# Tuning a minibinder against a DUF2249 protein

The target is a DUF2249 domain-containing protein from Mycobacteriaceae.

Target sequence: MFMTLFDDPHAIDDTDEFDVRQIPKSQRHPMIFARFDALAAGESFVLVNSHDPIHLREEFARDRPGAYEWRYLEGSQSDRLWRIRIVRITEGDLLGLL

Starting binder: QRRRANLSPAERARRRRARQERKMRRMMFLIEQAEKAIEMMQELYRQGLGSADNPRMQELIEKLTIVLNALMAVANAQ

This is the structural model for those sequences.
Amino acid sequence: MFMTLFDDPHAIDDTDEFDVRQIPKSQRHPMIFARFDALAAGESFVLVNSHDPIHLREEFARDRPGAYEWRYLEGSQSDRLWRIRIVRITEGDLLGLL
Amino acid sequence: QRRRANLSPAERARRRRARQERKMRRMMFLIEQAEKAIEMMQELYRQGLGSADNPRMQELIEKLTIVLNALMAVANAQ
């Protein structure tokens, strides 16, 4: 029938970008996880970073297995711009997981 | 997949309400998670297993810390 504007999980919303390039490196990962842990199932944000955050991706796989989807939107070493949509898949924190 | 840069006022209001409702649901869920963790800790205590050296107690404390940090993040959103 119609796809509503409010149901498009891929639409870029300026309020869902989280740019960490100006955050001290030691604080980036804790702040990114806090932002992720605040998401409801189906919600997402766009991480904006100056390089491919390979180590952060490894931490997500280790520390939040099965709870997220990782989707590269943009990635250029020459432009020093990497944008990754991180989606919370489940509420994830049922008693069994807690 | 089109950008929707020029939403109508009614569409913006609907999106704000939906975000507000999701925020409230997430906060309620996290509060419930905190309550369940506390109940599990209380049960360990009643069983004589409430020592801070108990790995089960340590795990519950860590999970509660994650929940509280998430609650603070939800409260500071927007």
């Amino acid at each position: 029938m119609f796809m509503t504007l409010f149901d498009d999980p891929h639409a870029i919303d300026d309020t869902d970008e989280f740019d960490v390039r100006q955050i001290p490196k030691s604080q980036r990962h804790p702040m990114i996880f806090a932002r992720f842990d605040a998401l409801a199932a189906g919600e997402s944000f766009v991480l904006v970073n100056s390089h491919d955050p390979i180590h952060l991706r490894e931490e997500f796989a280790r520390d939040r297995p099965g709870a997220y989807e990782w989707r590269y939107l943009e990635g250029s070493q020459s432009d020093r711009l990497w944008r990754i949509r991180i989606v919370r898949i489940t509420e994830g924190d049922l008693l069994g997981l807690l | 997949q089109r950008r929707r840069a020029n939403l109508s006022p009614a569409e913006r209001a609907r999106r704000r309400r939906a975000r507000q409702e999701r925020k409230m649901r997430r906060m309620m869920f996290l509060i419930e998670q905190a309550e369940k963790a506390i109940e599990m800790m209380q049960e360990l205590y009643r069983q004589g297993l409430g020592s801070a050296d108990n790995p089960r107690m340590q795990e519950l404390i860590e999970k509660l810390t994650i929940v509280l940090n998430a609650l603070m993040a939800v409260a500071n959103a927007q």

Every structure and every effect on binding described here comes from computational prediction, not measurement.

## Step 1: Q33L, E59W, V74F

For Q33L, E59W and V74F together, the predicted change in binding is a decrease. Originally, Q33 in the binder's first helix rests against target L98. In the second helix, V74 meets target A38, while E59 has no lasting partner. The variant cannot be placed reliably, so its contacts are unknown. Phenylalanine may be too bulky beside A38, but any of the replacements could be responsible.

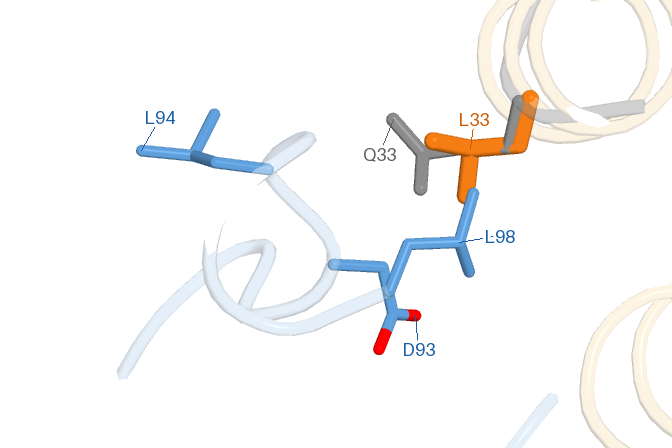
Q33L overlaid on the earlier pose, with the old side chain gray, the new one orange and target D93, L94 and L98 blue. The close-ups each come from a single predicted structure, whose polar contacts are dashed; the description keeps to bonds found in a majority of the models.

## Step 2: A37I, K63H, I66R

Following A37I, K63H and I66R, the modelled complex is less stable, and the starting design stays. Binder K63 originally lies against target L98, which binder A37 grazes, and I66 skims target D37 and R64. The variant's position is uncertain. Arginine at 66 might be repelled by target R64, though that is only an inference.

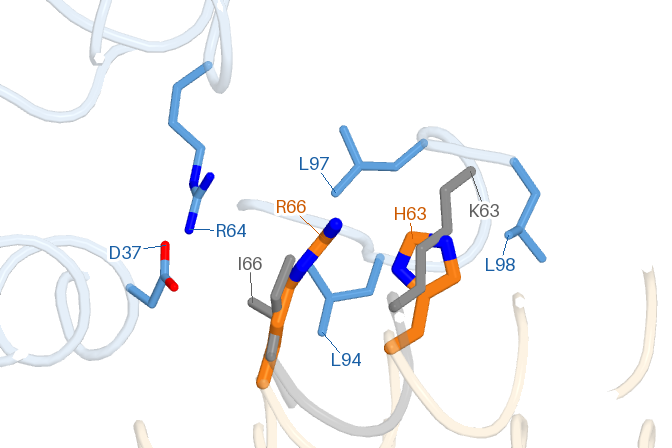
K63H and I66R near target D37, R64, L94, L97 and L98.

## Step 3: R15H, V74L

The R15H, V74L variant looks like a better binder in the prediction and becomes the best design so far. Neither residue at binder position 15 holds a contact. L74 keeps valine's contact with target A38, and binder I66 now settles against target L94. Leucine's longer reach may suit the small, nonpolar A38, although its effect cannot be separated from that of R15H.

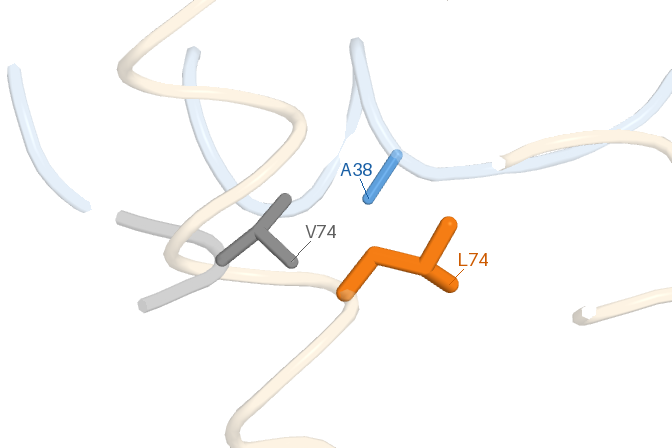
V74L beside target A38.

## Step 4: E59M, L71M

When E59M and L71M are introduced, predicted binding is essentially unchanged, so neither is kept. Both sit in the second helix. Methionine at 59 gives up glutamate's contact with target L98, and position 71 engages nothing either way. Meanwhile, binder Q33 gains a hydrogen bond to the backbone of target L95. Either these changes cancel or they matter little.

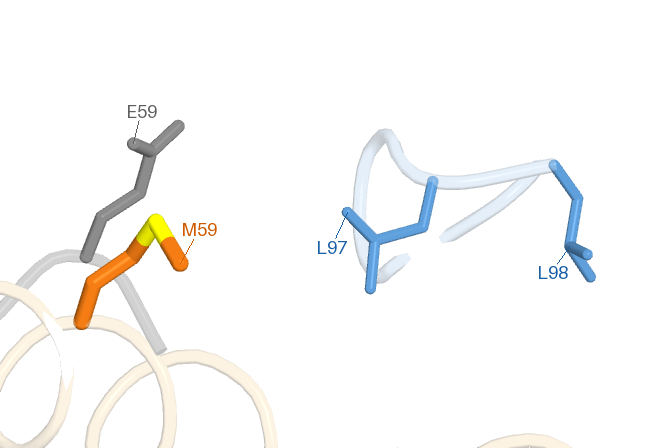
E59M near target L97 and L98.

## Step 5: R3K, V67H

With R3K and V67H, the binder is expected to bind much less tightly, and no dependable pose emerges. R3, in the binder's N-terminal loop, has no regular partner, and lysine preserves its charge. Suspicion therefore falls on position 67, where a larger, polar ring replaces a valine nestled against target L94.

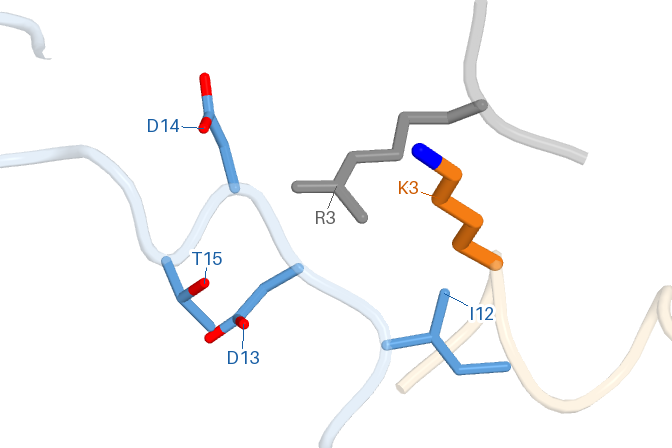
R3K overlaid on the earlier pose, near target I12, D13, D14 and T15.

## Step 6: R26Y, L60M, A70G

Next comes R26Y, L60M and A70G, whose predicted binding is far weaker than that of the best design so far. R26, in the binder's first helix, hydrogen-bonds to the backbone of target D37, L39 and E91 and forms a salt bridge with E91, despite the positive target R88 nearby. Tyrosine cannot reproduce that network. Glycine also removes the methyl group facing target D37 and tends to loosen helices, whereas binder L60 only brushes target L98. The variant has no trustworthy placement.

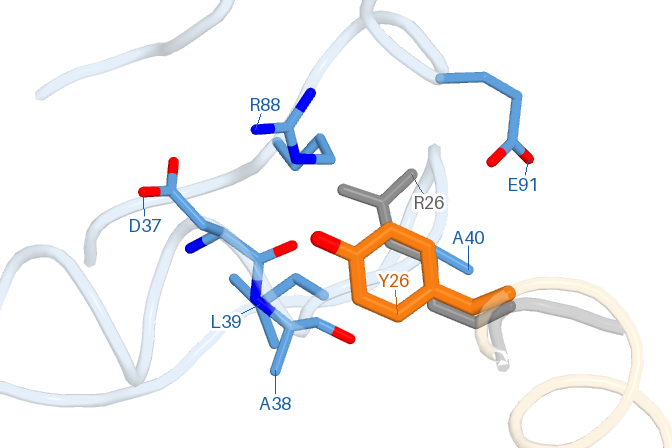
R26Y overlaid on the earlier pose, among target D37, A38, L39, A40, R88 and E91.

## Step 7: R26Q, E59L, A73I

For R26Q, E59L and A73I, the computed change in binding is a large decrease, with the pose unresolved. Glutamine can donate hydrogen bonds but lacks arginine's reach and the charge that pairs with target E91. Isoleucine may also crowd the spot where binder A73 meets target A34. Position 59, beside target L98, seems less suspect given step 4.

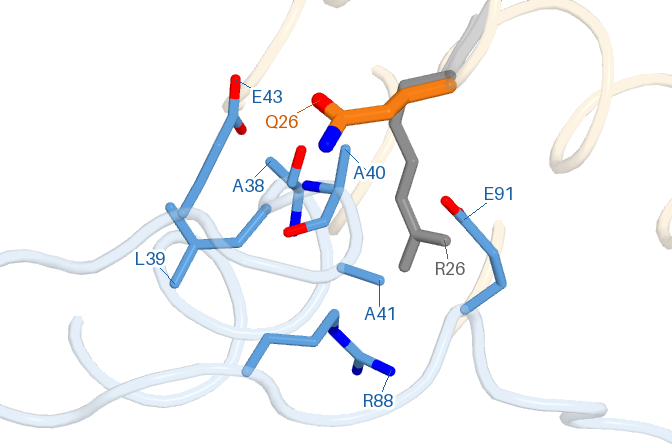
R26Q overlaid on the earlier pose, near target A38, L39, A40, E43, R88 and E91.

## Step 8: P9K, E59K, I66L

Following P9K, E59K and I66L, the complex is predicted to be less stable, so step 3 still supplies the best design so far. Binder position 9 remains unengaged, and K59 keeps the contact with target L98. The visible loss is at 66: isoleucine sits firmly against target L94, whereas leucine only grazes it, along with target D37 and R64. Side-chain shape may matter here as well as hydrophobicity.

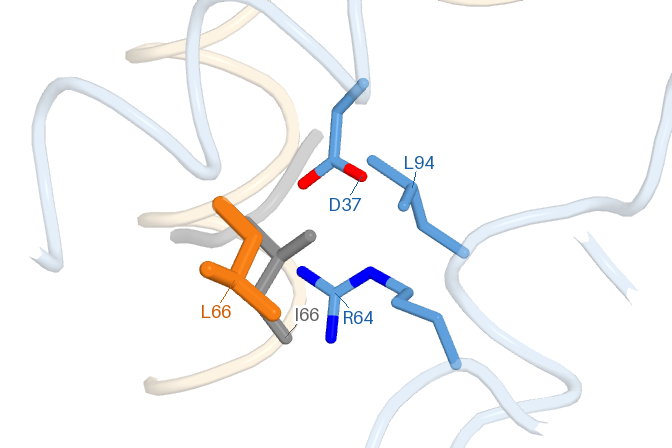
I66L near target D37, R64 and L94.

## Step 9: E62K, A77I

The E62K, A77I variant looks like a stronger binder in the model, and both replacements carry forward. Binder position 62 has no stable contact before or after. Just past the second helix, I77 reaches target R35, which alanine did not, plausibly using the arginine's nonpolar stem. The pose also shifts, and binder R26 trades its packing against target A38 for a hydrogen bond to that residue's backbone.

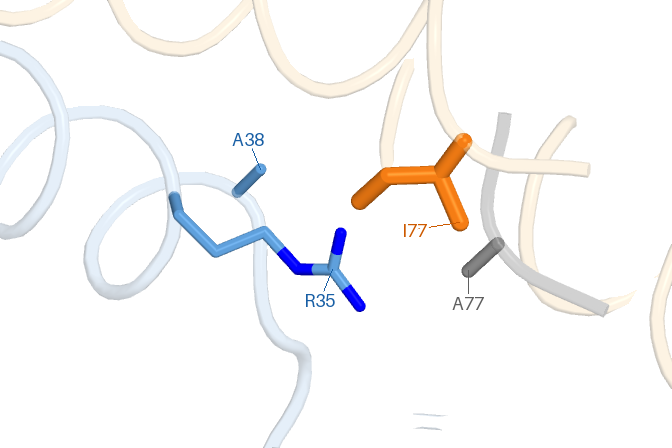
A77I beside target R35 and A38.

## Step 10: R19L, F29Y, K63R

When R19L, F29Y and K63R are introduced, predicted binding is weakened, and they are dropped. Binder Y29 hydrogen-bonds to the backbone of target G92, which phenylalanine simply leaned on. R63 preserves lysine's contacts with target L95 and adds L97, while position 19 stays unengaged. However, the pose moves and binder K36 loses target L95. The contacts do not clearly explain the decline.

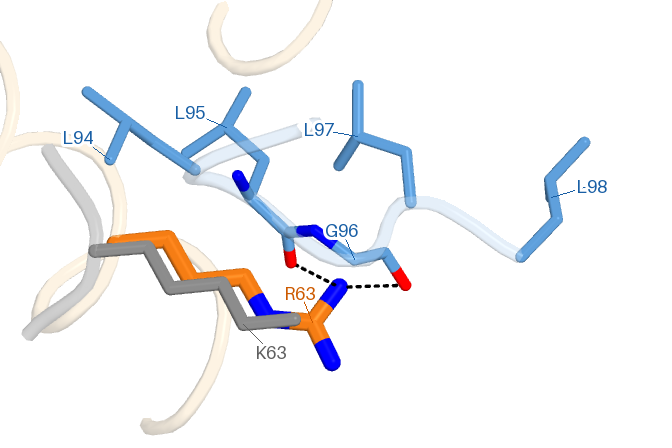
K63R alongside target L94 through L98.

## Step 11: L7F, A70V, I77M

With L7F, A70V and I77M, the binder is expected to hold far less tightly, and its placement becomes unreliable. Beforehand, binder L7 in the N-terminal loop touches target H10, A70 meets target D37, and I77 meets target R35. Valine may be too wide for the close approach to D37, but the other replacements also alter existing contacts.

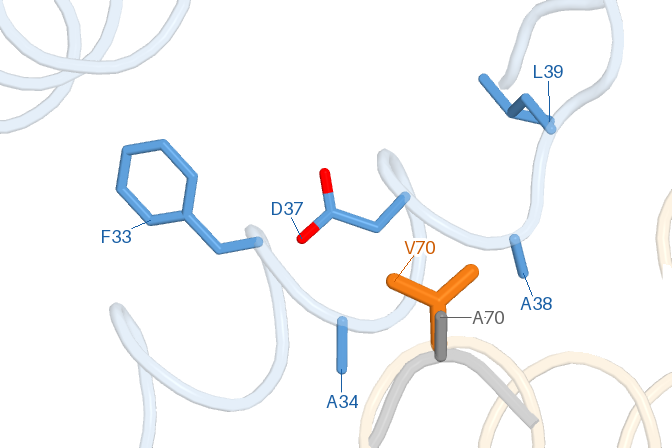
A70V overlaid on the earlier pose, near target F33, A34, D37, A38 and L39.

## Step 12: R22Y, L74A

The variant assessed here carries R22Y and L74A, and its predicted binding is much weaker, with no convincing pose. Tyrosine removes a positive charge from the first helix near target E43, though R22 only skims that residue in the best design so far. Alanine probably falls short of target A38, which both valine and leucine reach.

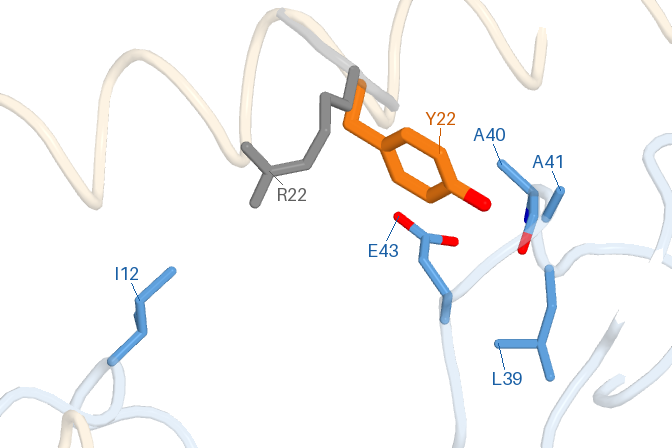
R22Y overlaid on the earlier pose, near target I12, L39, A40, A41 and E43.

## Step 13: R22M, F29Y, L30A

For R22M, F29Y and L30A, the predicted change in binding is a steep drop, leaving the new contacts unknown. All lie in the first helix. The charge near target E43 disappears again, and the ring against target G92 gains a hydroxyl, as in step 10. Binder L30 only lightly touches target D37 and L94, but trimming it might leave a cavity.

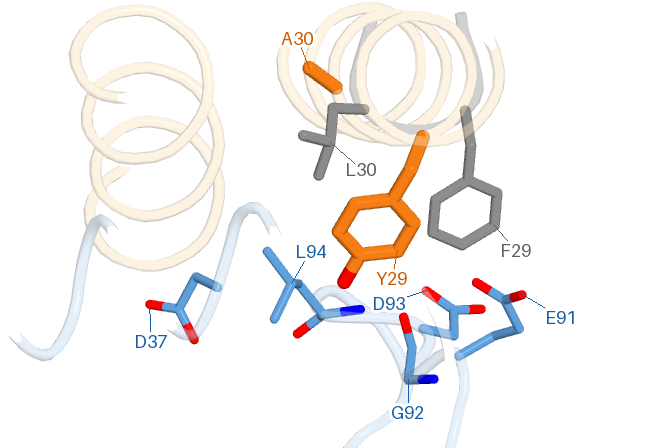
F29Y and L30A overlaid on the earlier pose, near target D37 and E91 through L94.

## Step 14: Q1S, N6D, A37L

Following Q1S, N6D and A37L, the modelled complex is more stable, making this the best design so far. Binder positions 1 and 6 remain without steady partners. Binder L37 presses against target L95, which alanine scarcely reached, a natural pairing of nonpolar side chains.

The pose adjusts too. Binder F29 and Q33 engage target D93, and Q33 reaches L95, while binder K63 lets go of L95 and V67 loosens from L94. The gain may reflect this broader rearrangement along the target's C-terminal tail.

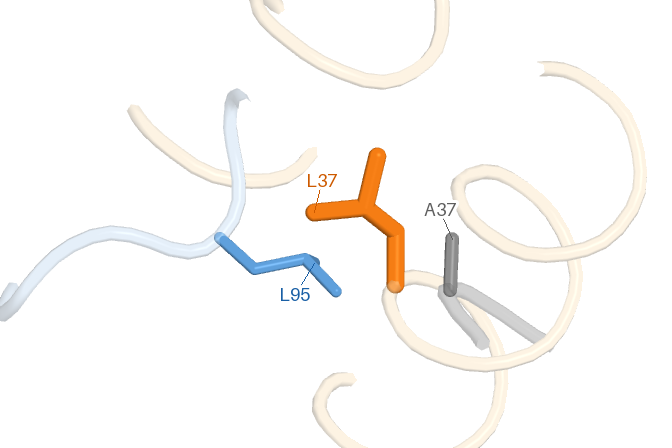
A37L beside target L95.

## Step 15: L60I, V67A, A70S

The L60I, V67A, A70S variant looks like a far worse binder in the prediction and cannot be positioned with confidence. In the second helix, L60 previously rests on target L98, V67 brushes L94, and A70 meets D37. Glycine, valine and now serine at 70 have all accompanied large losses. That suggests a close fit for alanine, although none was tested alone.

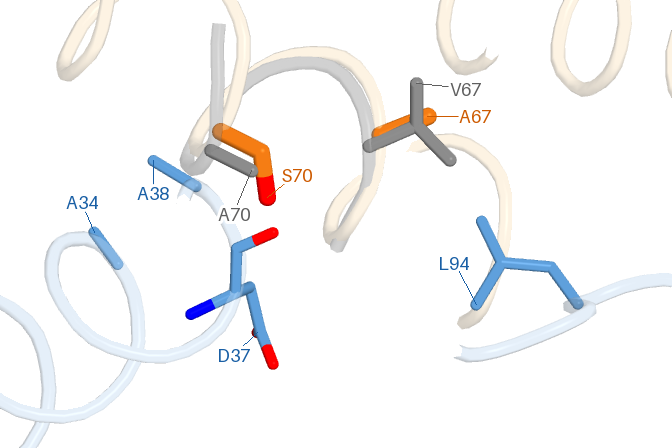
A70S and V67A near target A34, D37, A38 and L94.

## Step 16: Q33R, I66Q

When Q33R and I66Q are introduced, predicted binding is greatly weakened. Binder Q33 hydrogen-bonds to target D93 and the backbone of L94, whereas arginine merely lies against L94. Polar glutamine at 66 retains only a glancing hold on target D37 and L94.

As the pose shifts, binder A70 gains target A38, but R22 loses its salt bridge with target E43, R26 its backbone bond to E91, and F29 its contact with D93. Putting a positive charge near an acidic residue does not guarantee a salt bridge.

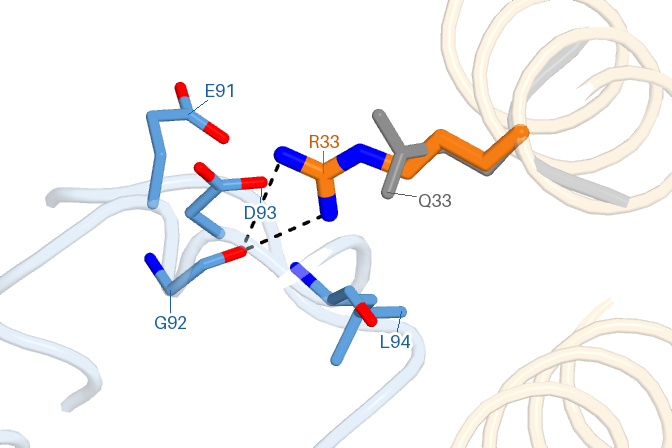
Q33R near target E91, G92, D93 and L94, with the old binder overlaid on the new pose.

## Step 17: R26M, K36R, K63L

With R26M, K36R and K63L, the binder is expected to bind far less tightly, and no credible pose remains. Methionine can supply neither R26's hydrogen bonds to the target backbone nor its salt bridge with target E91. Leucine likewise cannot make K63's bond to the backbone of target L94. K36R, beside target L95, at least preserves charge. The repeated losses point to R26, without isolating it.

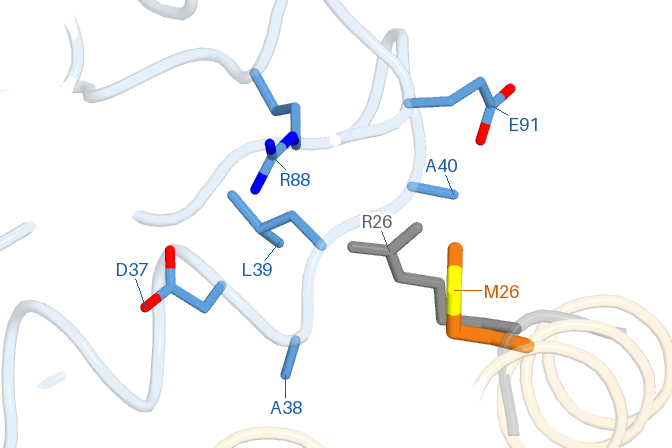
R26M overlaid on the earlier pose, among target D37, A38, L39, A40, R88 and E91.

## Step 18: R4L, R14A, R19K

Here the variant is R4L, R14A and R19K, and its predicted binding is stronger than that of the best design so far, so all are kept. Binder position 4 moves from target F6 to I12, a suitable nonpolar partner for leucine. K19 forms a salt bridge with target D14 where arginine had no lasting contact, and binder position 14 stays unengaged.

In the shifted pose, binder S1 touches target D13, while R2 meets I12 and pairs backbone to backbone with A11. These gains apparently outweigh the contacts lost between binder Q33 and target L95, and between binder M40 and L60 and target L98.

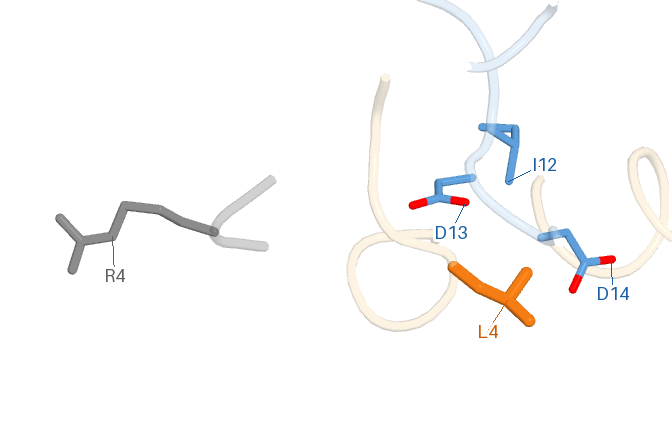
R4L near target I12, D13 and D14, with the old binder overlaid on the new pose.

## What the predictions favor

The best design overall combines steps 3, 9, 14 and 18. It is predicted to bind far better than the starting design, with a confidently modelled interface.

Final binder: SRRLADLSPAERAAHRRAKQERKMRRMMFLIEQAEKLIEMMQELYRQGLGSADNPRMQELIKKLTIVLNALMALANIQ

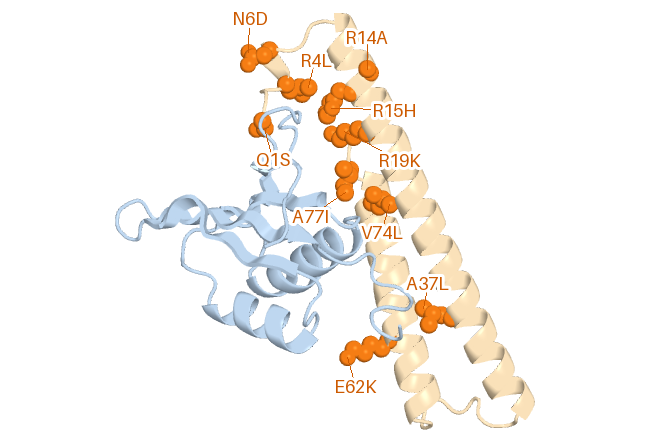
The whole final complex, with the target pale blue, the binder pale orange and side chains that differ from the start as orange spheres.

Because replacements always came in groups, preferences at single positions are inferences. At the centre, the predictions favor arginine at binder position 26, bonding to the backbone of target D37, A38, L39 and E91 and pairing with E91's charge. Binder R22 adds a salt bridge to target E43.

The second helix meets a target helix best with alanines at 70 and 73, facing D37 and A34, and with larger aliphatic residues at and just beyond its end: L74 against target A38 and I77 against target R35.

Along the target's C-terminal tail, the favored binder offers nonpolar F29, L37, I66 and V67, with Q33 and K63 supplying hydrogen bonds. Near the target's N-terminus, binder L4 and L7 cover target I12, H15 and K19 engage target D14, and S1 and R2 pair with the target backbone.

The predictions argue against removing the charge at binder position 22 or 26, replacing A70, enlarging A73, or placing polar side chains at 66 and 67. They also disfavor tyrosine at 29, leucine or arginine at 33, and either alanine or phenylalanine at 74.